Target, an acyl carrier protein from Bacillales: MSTLEAYNMAFRNGLELEDDVVLEEMKLGESTEWDSIGHMTLIAEIEDAFDVYIDSDEMTEFHSYQSGIALLQRLGVDIQS
Starting antibody, heavy chain (HC) then light chain (LC): VH: EVKLLESGPGLVQPSQTLSLTCTVSGFSLTDYLVSWVRQPPGKGLEWIAAISSKGIKGYNSALKSRLSINRDTSKSQVFLKMNSLQTEDTAIYFCTRSYYADAFSYWGPGTMVTVSS VL: DIQMTQSPPSLSASLGDKVTITCQASQDISDFVAWYQQKPGKAPRQLIRYGSELALGTPSRFSGSGSGRDFSFSISNVASEDIASYYCLQGFFLYTFGAGTKLEIK

A model of the two together, with the target as the first chain:
Amino acid sequence: MSTLEAYNMAFRNGLELEDDVVLEEMKLGESTEWDSIGHMTLIAEIEDAFDVYIDSDEMTEFHSYQSGIALLQRLGVDIQS
Amino acid sequence: EVKLLESGPGLVQPSQTLSLTCTVSGFSLTDYLVSWVRQPPGKGLEWIAAISSKGIKGYNSALKSRLSINRDTSKSQVFLKMNSLQTEDTAIYFCTRSYYADAFSYWGPGTMVTVSS
Amino acid sequence: DIQMTQSPPSLSASLGDKVTITCQASQDISDFVAWYQQKPGKAPRQLIRYGSELALGTPSRFSGSGSGRDFSFSISNVASEDIASYYCLQGFFLYTFGAGTKLEIK
Repeated sequence: MSTLEAYNMAFRNGLELEDDVVLEEMKLGESTEWDSIGHMTLIAEIEDAFDVYIDSDEMTEFHSYQSGIALLQRLGVDIQS
Repeated sequence: EVKLLESGPGLVQPSQTLSLTCTVSGFSLTDYLVSWVRQPPGKGLEWIAAISSKGIKGYNSALKSRLSINRDTSKSQVFLKMNSLQTEDTAIYFCTRSYYADAFSYWGPGTMVTVSS
Repeated sequence: DIQMTQSPPSLSASLGDKVTITCQASQDISDFVAWYQQKPGKAPRQLIRYGSELALGTPSRFSGSGSGRDFSFSISNVASEDIASYYCLQGFFLYTFGAGTKLEIK
């Protein structure tokens, strides 16, 4: 499974998303799925999927699909198809 | 019109289990998060539990071992159970709705729960 | 757990004053802060969301500011109907209320 596929799976599992949801446009607090509880579950799914720890400052950086990719790259995880 | 209405037993005894129901109208539980918030007399607000639009549950960590939140989406109801009640659990219990990240934008009137021998 | 330290616990103001209430988060929570007004015997009413945005029906004399860890809520031109308790809430990672501020008019 590619790192992009794993990243997308973490989103769909963490936020309990339907298959037709467009992930690339998602931002924290702009859908009913990515609320405060969804944020907690998504962070946990990402940490588990990539074996990383996301601290409090880094949680603030992870506020969109795109910024999560950028954060993981800075943590040493390249997200590629 | 969005409405939330709490119902509960009023008076309960220590060590018993509290059961509360929040009945909602004007929206679907599959589209919104609903939380329980309590307020002891003369004290501040305390968030205690939530259930998301997808049925994911969150709990206040200090109370988690005694709490259970559930819902019946077909009846538009959210349920809260709290085990091992103590007098410190005496409070007004509110249910409230979040809209996207807009937390607690609609509230019920609350229901008073008194835990006393 | 994210803590919200709200101060002061109480305020006494004259009509027409400007008052300010603060909340400090135990970690960076971006702008995921809301402010609530609660009058005795009533459910809370949301006044401010996302740190600074007025909720629907909130008078413009209410304002909020801040991002990160430090947040302020102000009432300009305090009126008698503003006698209430005020609470901040973080909604970044689960939910936490501040301890509240009781506003009295002298």

Acyl carrier proteins ferry growing acyl chains between enzymes. The structures and the binding outcomes below all come from computation on modelled complexes; nothing was measured. Residues are numbered sequentially along each chain, and binder residues always carry the label HC or LC.

The site combines helical stretches around the target's Leu15, Ser36 to Thr41 and Ser56 to Thr60 with loops around Glu16 to Glu18 and Leu28 to Asp35. It is strongly acidic, with greasy patches at Leu28, Ile37, Met40 and Met59. In the starting model, HC Leu33 (CDR-H1) and HC Ile56 (CDR-H2) met the target's Ile37, HC Lys54 (CDR-H2) lay against Glu16 and Glu33, and HC Tyr100 (CDR-H3) covered Gly29 to Ser31. From the light chain, CDR-L1 supplied Gln27, Asp28 and Phe32, while CDR-L3 supplied Gly91 through Tyr95, centred on the target's Ser36.

The first candidate carried HC Lys57Tyr + LC Phe32Pro + LC Tyr50Phe. Its predicted affinity was lower, so the starting antibody remained the working design. LC Phe32 had lain on the target's Leu28, whereas HC Lys57 and LC Tyr50 made only marginal contact. The new complex could not be placed reliably; losing the aromatic ring at LC 32 may have contributed.

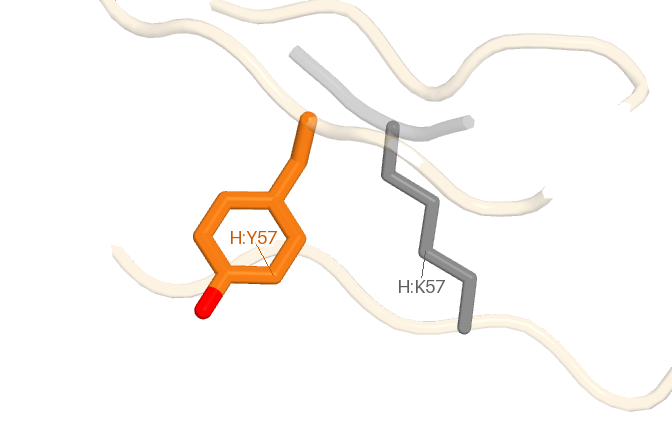
HC Lys57Tyr, with the old side chain in gray and the new one in orange; no target residue, which would be blue, is close enough to be drawn. Only one of the repeated predictions is pictured each time, with dashes for its possible hydrogen bonds; only those that persist from model to model count as bonds in the text.

Next came HC Leu33Ile + LC Phe32Trp + LC Phe93Pro. Computed binding went down by a wide margin, and the working design stood. The originals had contacted the target's Ile37, Leu28, and the His39, Met40 and Met59 cluster, respectively. No trustworthy placement emerged. Proline lacks phenylalanine's aromatic surface, a likely loss at LC 93, but the three changes cannot be separated.

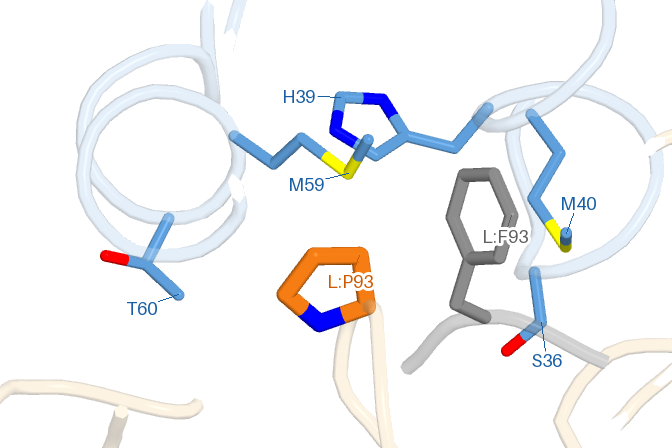
LC Phe93Pro beside the target's Ser36, His39, Met40, Met59 and Thr60.

HC Tyr100His + LC Tyr95Ser followed, and this candidate scored below the working design, which was kept. HC Tyr100 had covered the target's Gly29, Glu30 and Ser31, and LC Tyr95 had rested on Ser36. Both replacements are smaller, so lost contact surface is a plausible cause, though the model was too uncertain to show it.

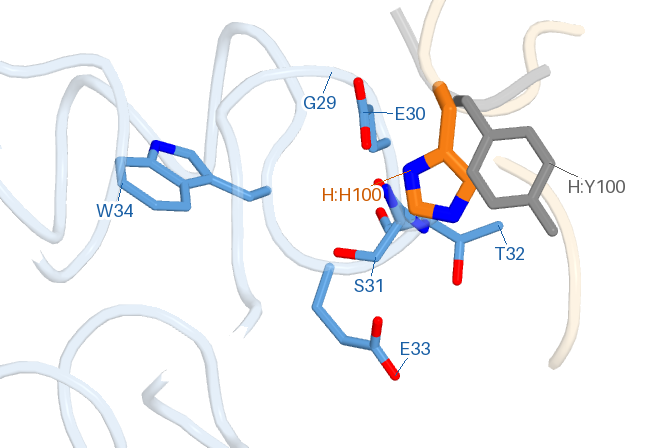
HC Tyr100His, laid onto the earlier design's pose, near the target's Gly29 to Trp34.

The following candidate combined HC Tyr100Gly + LC Phe93Pro + LC Leu94Pro. It was predicted to weaken binding greatly, and was set aside. LC Leu94 had packed on the target's Ile37 and Met40 while its backbone hydrogen-bonded to Ser36. Proline has no backbone N–H to offer and restricts the loop, so two in a row probably disturbed CDR-L3. Again, the pose was unreliable.

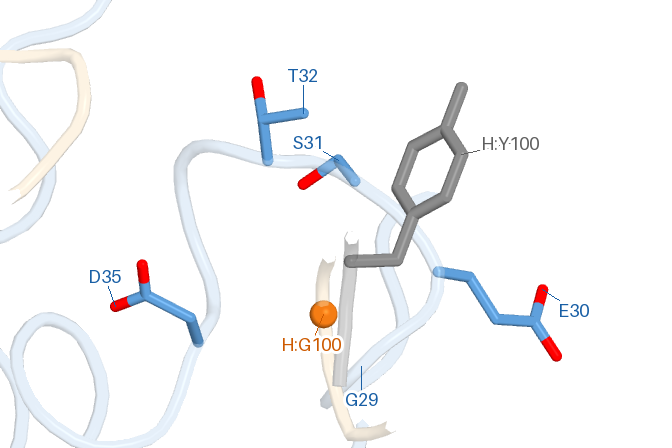
HC Tyr100Gly, laid onto the earlier design's pose, near the target's Gly29 to Thr32 and Asp35.

Then came HC Ser53Ala + HC Ala101Met + LC Phe93Ala. Predicted affinity rose by a wide margin, and all three changes were carried into the working design. HC Met101, in CDR-H3, reached the target's Leu28, Gly29, Asp35 and Ser36, where alanine had only grazed Gly29. LC Ala93 kept Met40 but gave up His39 and Met59; HC 53 still just brushed Thr32. HC Lys54 also gained a salt bridge to Glu18. The longer, greasy methionine may have helped, but the changes were not tested apart.

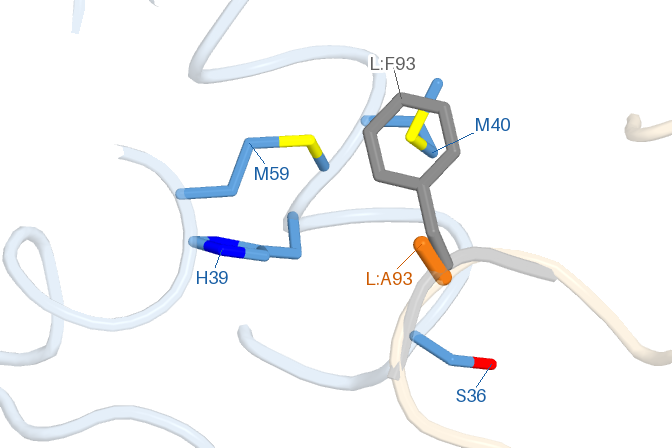
LC Phe93Ala beside the target's Ser36, His39, Met40 and Met59.

On this new base, HC Lys54Ala + HC Tyr100Gly + LC Phe92Leu was tried. The candidate scored far below the working design, which stayed. The binder shifted to a different pose. HC Lys54 lost its contacts with the target's three glutamates, HC Gly100 made little contact, and LC Leu92 kept Leu28 but not His39, Met59 or Thr60. Removing a positive charge from an acidic patch is one likely cost among several.

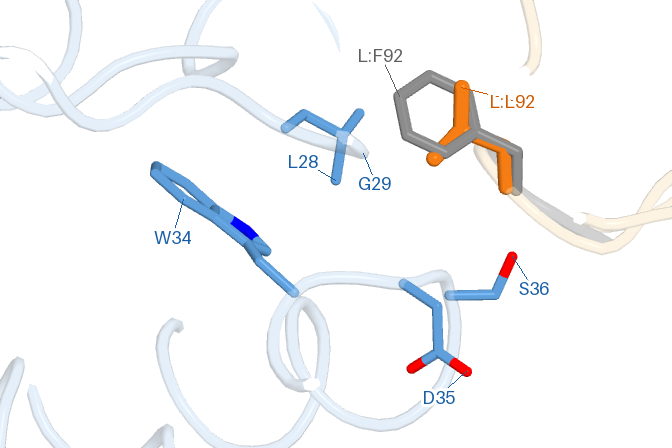
LC Phe92Leu, with the old binder laid onto the new pose, near the target's Leu28, Gly29, Trp34, Asp35 and Ser36.

The next set was HC Leu33Val + LC Gln27Arg + LC Gly91Tyr. Computed binding fell sharply, leaving the working design in place. LC Gln27 had rested on the target's Ser56, LC Gly91 had skimmed Ser36, and HC Leu33 had packed on Ile37. Tyrosine may simply be too bulky for the tight spot at LC 91; with no dependable pose, that remains a guess.

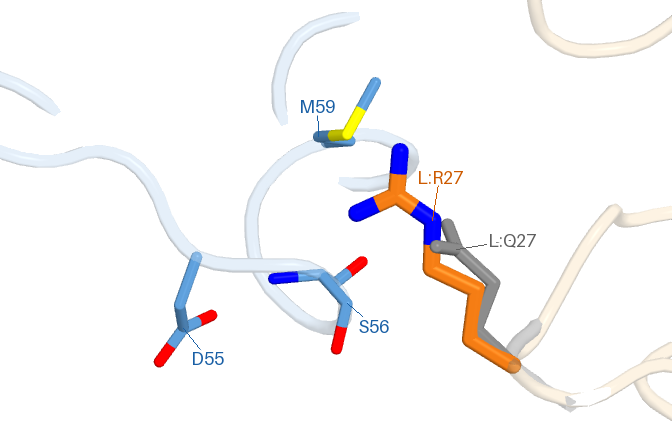
LC Gln27Arg, laid onto the earlier design's pose, near the target's Asp55, Ser56 and Met59.

A two-change candidate, HC Leu33Ile + HC Lys54Ala, also had a much lower predicted affinity and was not kept. Before the changes, HC Leu33 packed on the target's Ile37, and HC Lys54 sat against Glu16 and Glu33 with its salt bridge to Glu18. Alanine cannot replace that charge, which probably mattered, although HC Leu33 changed too and the complex was poorly defined.

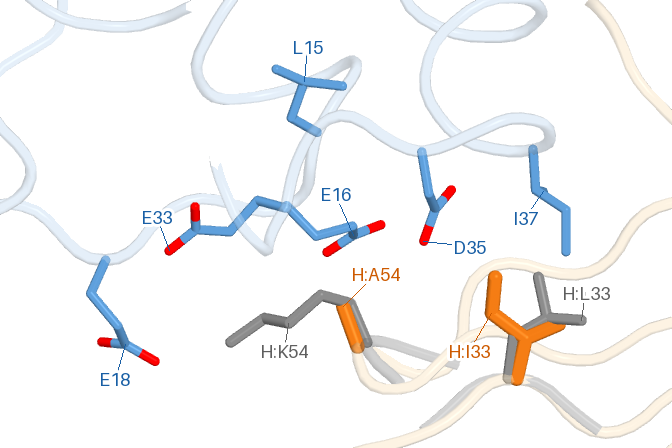
HC Lys54Ala and HC Leu33Ile near the target's Leu15, Glu16, Glu18, Glu33, Asp35 and Ile37.

HC Tyr100Arg + LC Asp28Gly was predicted to weaken binding, and the working design held. HC Arg100 still covered the target's Gly29, Glu30 and Ser31 and hydrogen-bonded to the backbone of Glu30, but lost Thr32. LC Gly28, having no side chain, made only light contact with Thr60. LC Arg69, a framework residue, also lost its salt bridge to Asp57. The light-chain losses may have outweighed what arginine offered.

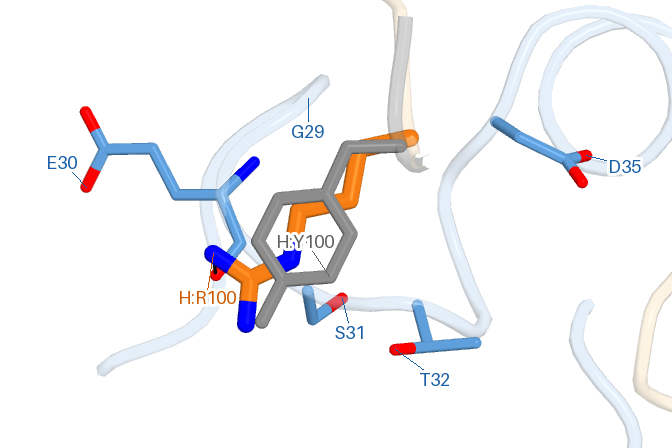
HC Tyr100Arg near the target's Gly29 to Thr32 and Asp35.

HC Ile56Leu + HC Tyr100Gly came next. This candidate scored above the working design and replaced it. The contacts alone do not explain why: HC Leu56 kept the target's Glu16 but lost Leu15 and Ile37, and HC Gly100 exchanged broad packing for slight touches. Meanwhile the neighbouring HC Tyr99 packed on Thr32, and LC Asp28 gained a hydrogen bond to Thr60. Perhaps the small glycine made room for HC Tyr99.

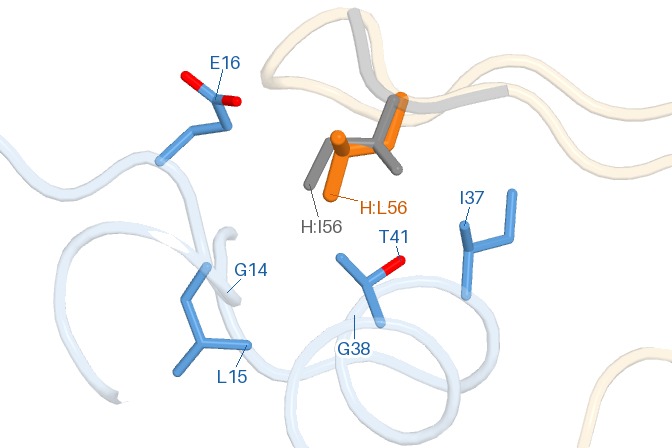
HC Ile56Leu near the target's Gly14, Leu15, Glu16, Ile37, Gly38 and Thr41.

With HC Ser105Glu + LC Ile29Val + LC Tyr95Phe, predicted affinity was essentially unchanged, so the working design was retained. HC 105 had no steady contact before or after, and LC 29 only brushed the target's Thr60. LC Phe95 still packed on Ser36, suggesting that the ring matters more than tyrosine's hydroxyl. LC Gln27 lost a hydrogen bond to the backbone of Ser56.

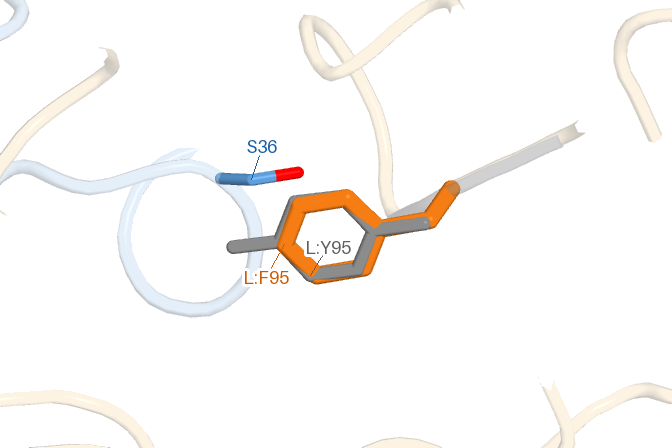
LC Tyr95Phe beside the target's Ser36.

HC Lys57Leu + LC Tyr95Phe likewise left computed binding level, and neither change was adopted. HC 57 touched the target's Ile37 only lightly either way. LC Phe95 now had a looser hold on Ser36, and backbone hydrogen bonds from LC Gly91, Phe92 and Leu94 to Ser36 disappeared from the model. Why this cost nothing in the prediction is unclear from the contacts.

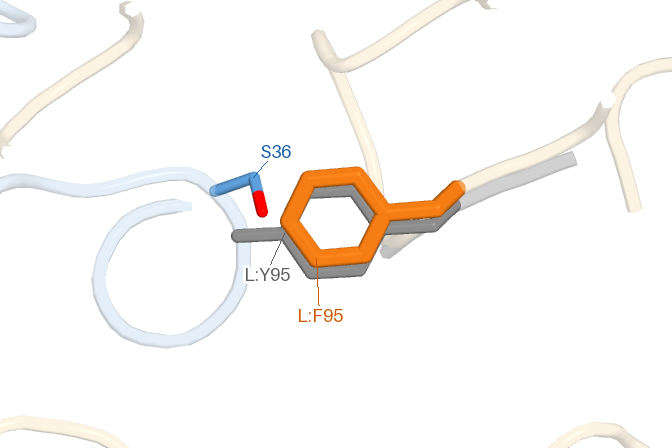
LC Tyr95Phe beside the target's Ser36, here from the candidate that also carried HC Lys57Leu.

The candidate HC Ser52Leu + LC Phe92Ser + LC Leu94Phe was predicted to weaken binding severely; the working design remained. LC Phe92 had spanned the target's Leu28, His39, Met59 and Thr60, and LC Leu94 had packed on Ile37 and Met40. Serine is small and polar, a poor substitute for phenylalanine on a greasy patch, which may explain part of the fall. The pose could not be trusted.

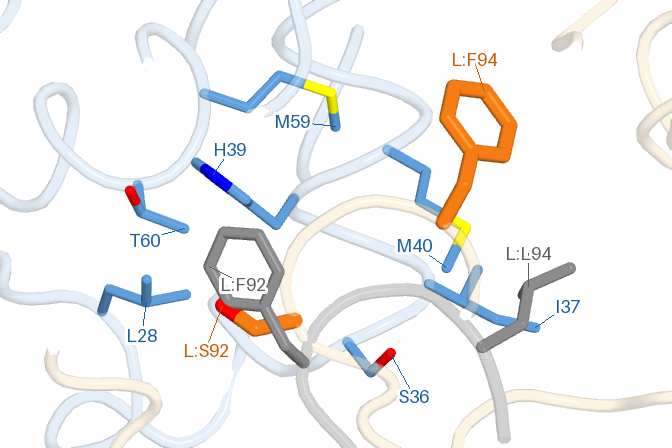
LC Phe92Ser and LC Leu94Phe near the target's Leu28, Ser36, Ile37, His39, Met40, Met59 and Thr60.

HC Gly58Asp + LC Ile29Leu + LC Ala93Phe gave no meaningful shift in predicted affinity and was not carried forward. LC Phe93 traded the target's Met40 for Ser56 and Met59, while HC Asp58 and HC Leu56 both packed on Ile37. LC Leu29 lost its faint touch, and HC Tyr99 moved from Thr32 to Ser31. Gains and losses may have roughly cancelled.

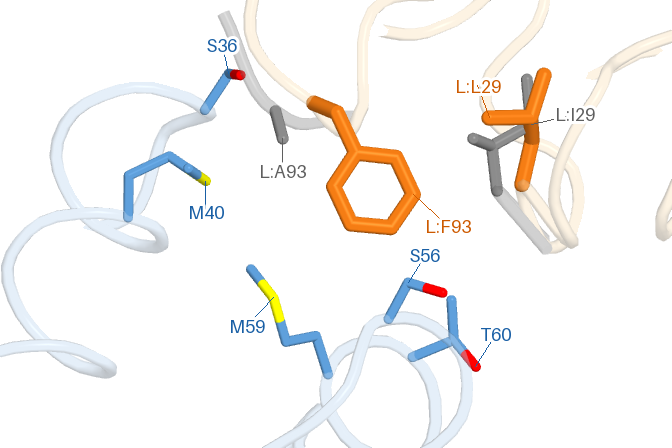
LC Ala93Phe and LC Ile29Leu near the target's Ser36, Met40, Ser56, Met59 and Thr60.

HC Ala50Thr + LC Asp28Glu also scored level with the working design, which was kept. HC Thr50 packed on the target's Ile37, while HC Leu33 moved from Ile37 to Asp35. LC Glu28 lost the hydrogen bond to Thr60, touching it only lightly alongside Ser56 and Asp57. Glutamate keeps aspartate's charge but is longer, which may account for the altered fit.

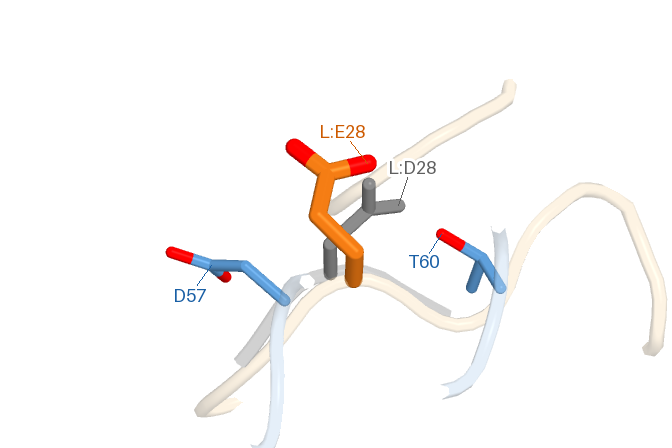
LC Asp28Glu beside the target's Asp57 and Thr60.

In the next candidate, HC Leu33Ser + HC Ser52Asp + HC Gly100Pro, computed binding went down steeply, and the working design was unchanged. HC Pro100 packed on the target's Gly29 and Thr32, yet HC Ser33 barely reached Ile37, HC Lys54 lost its salt bridge to Glu18, and HC Asp52 lay against Asp35. Placing two negative charges close together was probably unfavorable.

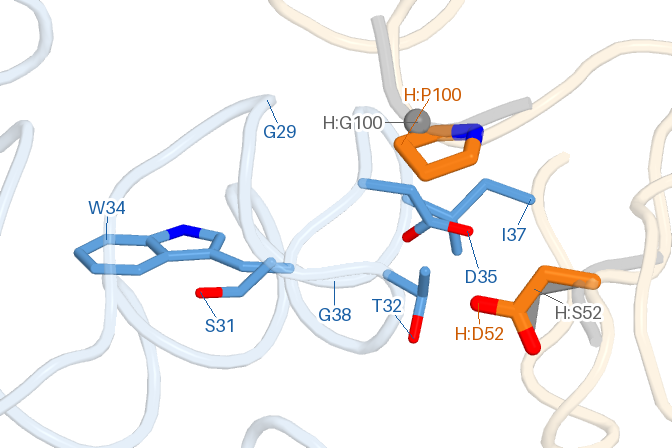
HC Gly100Pro and HC Ser52Asp near the target's Gly29, Ser31, Thr32, Trp34, Asp35, Ile37 and Gly38.

Finally, HC Asp31Ser + HC Ala53Asp + HC Gly58Val had a far lower predicted affinity and was rejected. HC 31 and HC 53 had lightly touched the target's Thr32, and HC 58 its Ile37. Such slight contacts do not explain so large a drop, and the new complex had no dependable placement.

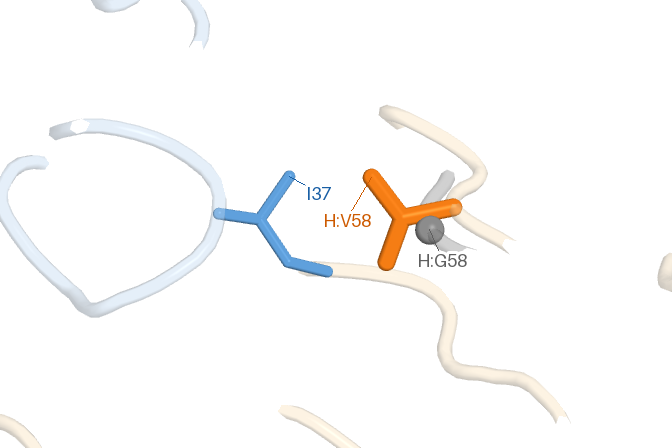
HC Gly58Val, laid onto the earlier design's pose, beside the target's Ile37.

The overall best was therefore the candidate with HC Ile56Leu + HC Tyr100Gly added to HC Ser53Ala + HC Ala101Met + LC Phe93Ala, predicted to bind far better than the starting antibody: VH: EVKLLESGPGLVQPSQTLSLTCTVSGFSLTDYLVSWVRQPPGKGLEWIAAISAKGLKGYNSALKSRLSINRDTSKSQVFLKMNSLQTEDTAIYFCTRSYGMDAFSYWGPGTMVTVSS VL: DIQMTQSPPSLSASLGDKVTITCQASQDISDFVAWYQQKPGKAPRQLIRYGSELALGTPSRFSGSGSGRDFSFSISNVASEDIASYYCLQGFALYTFGAGTKLEIK

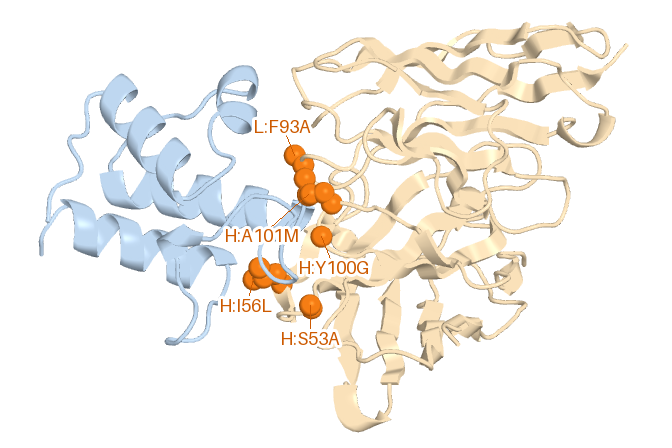
The whole final complex, with the target in pale blue, the binder in pale orange and the side chains that differ from the start as orange spheres.

For this target, the predictions favor a positive charge at HC 54, facing Glu16, Glu18 and Glu33; both candidates with alanine there fell far, though never with that change alone. They also favor leucine at HC 33 against Ile37: isoleucine, valine and serine all appeared in much weaker candidates, always with other changes. Methionine at HC 101 arrived with the largest gain and makes broad contact, but its share is unproven.

On the light chain, the predictions favor aromatic rings at 32 and 92, near Leu28, although even tryptophan at 32 came in a poor combination. At 95 phenylalanine matched tyrosine, while serine came with a loss. Leucine at 94 serves Ile37 and Met40. An acidic residue at 28 seems adequate, since glutamate was tolerated, while glycine accompanied a decline. Position 93 accepts alanine or phenylalanine, but proline featured in two steep falls.

HC 100 depends on its surroundings: glycine accompanied both large losses and a gain, so it is no general rule. The predictions advise caution with prolines in CDR-L3, with bulk at LC 91, and with new acids at HC 52 or 53, although aspartate at HC 58 was tolerated.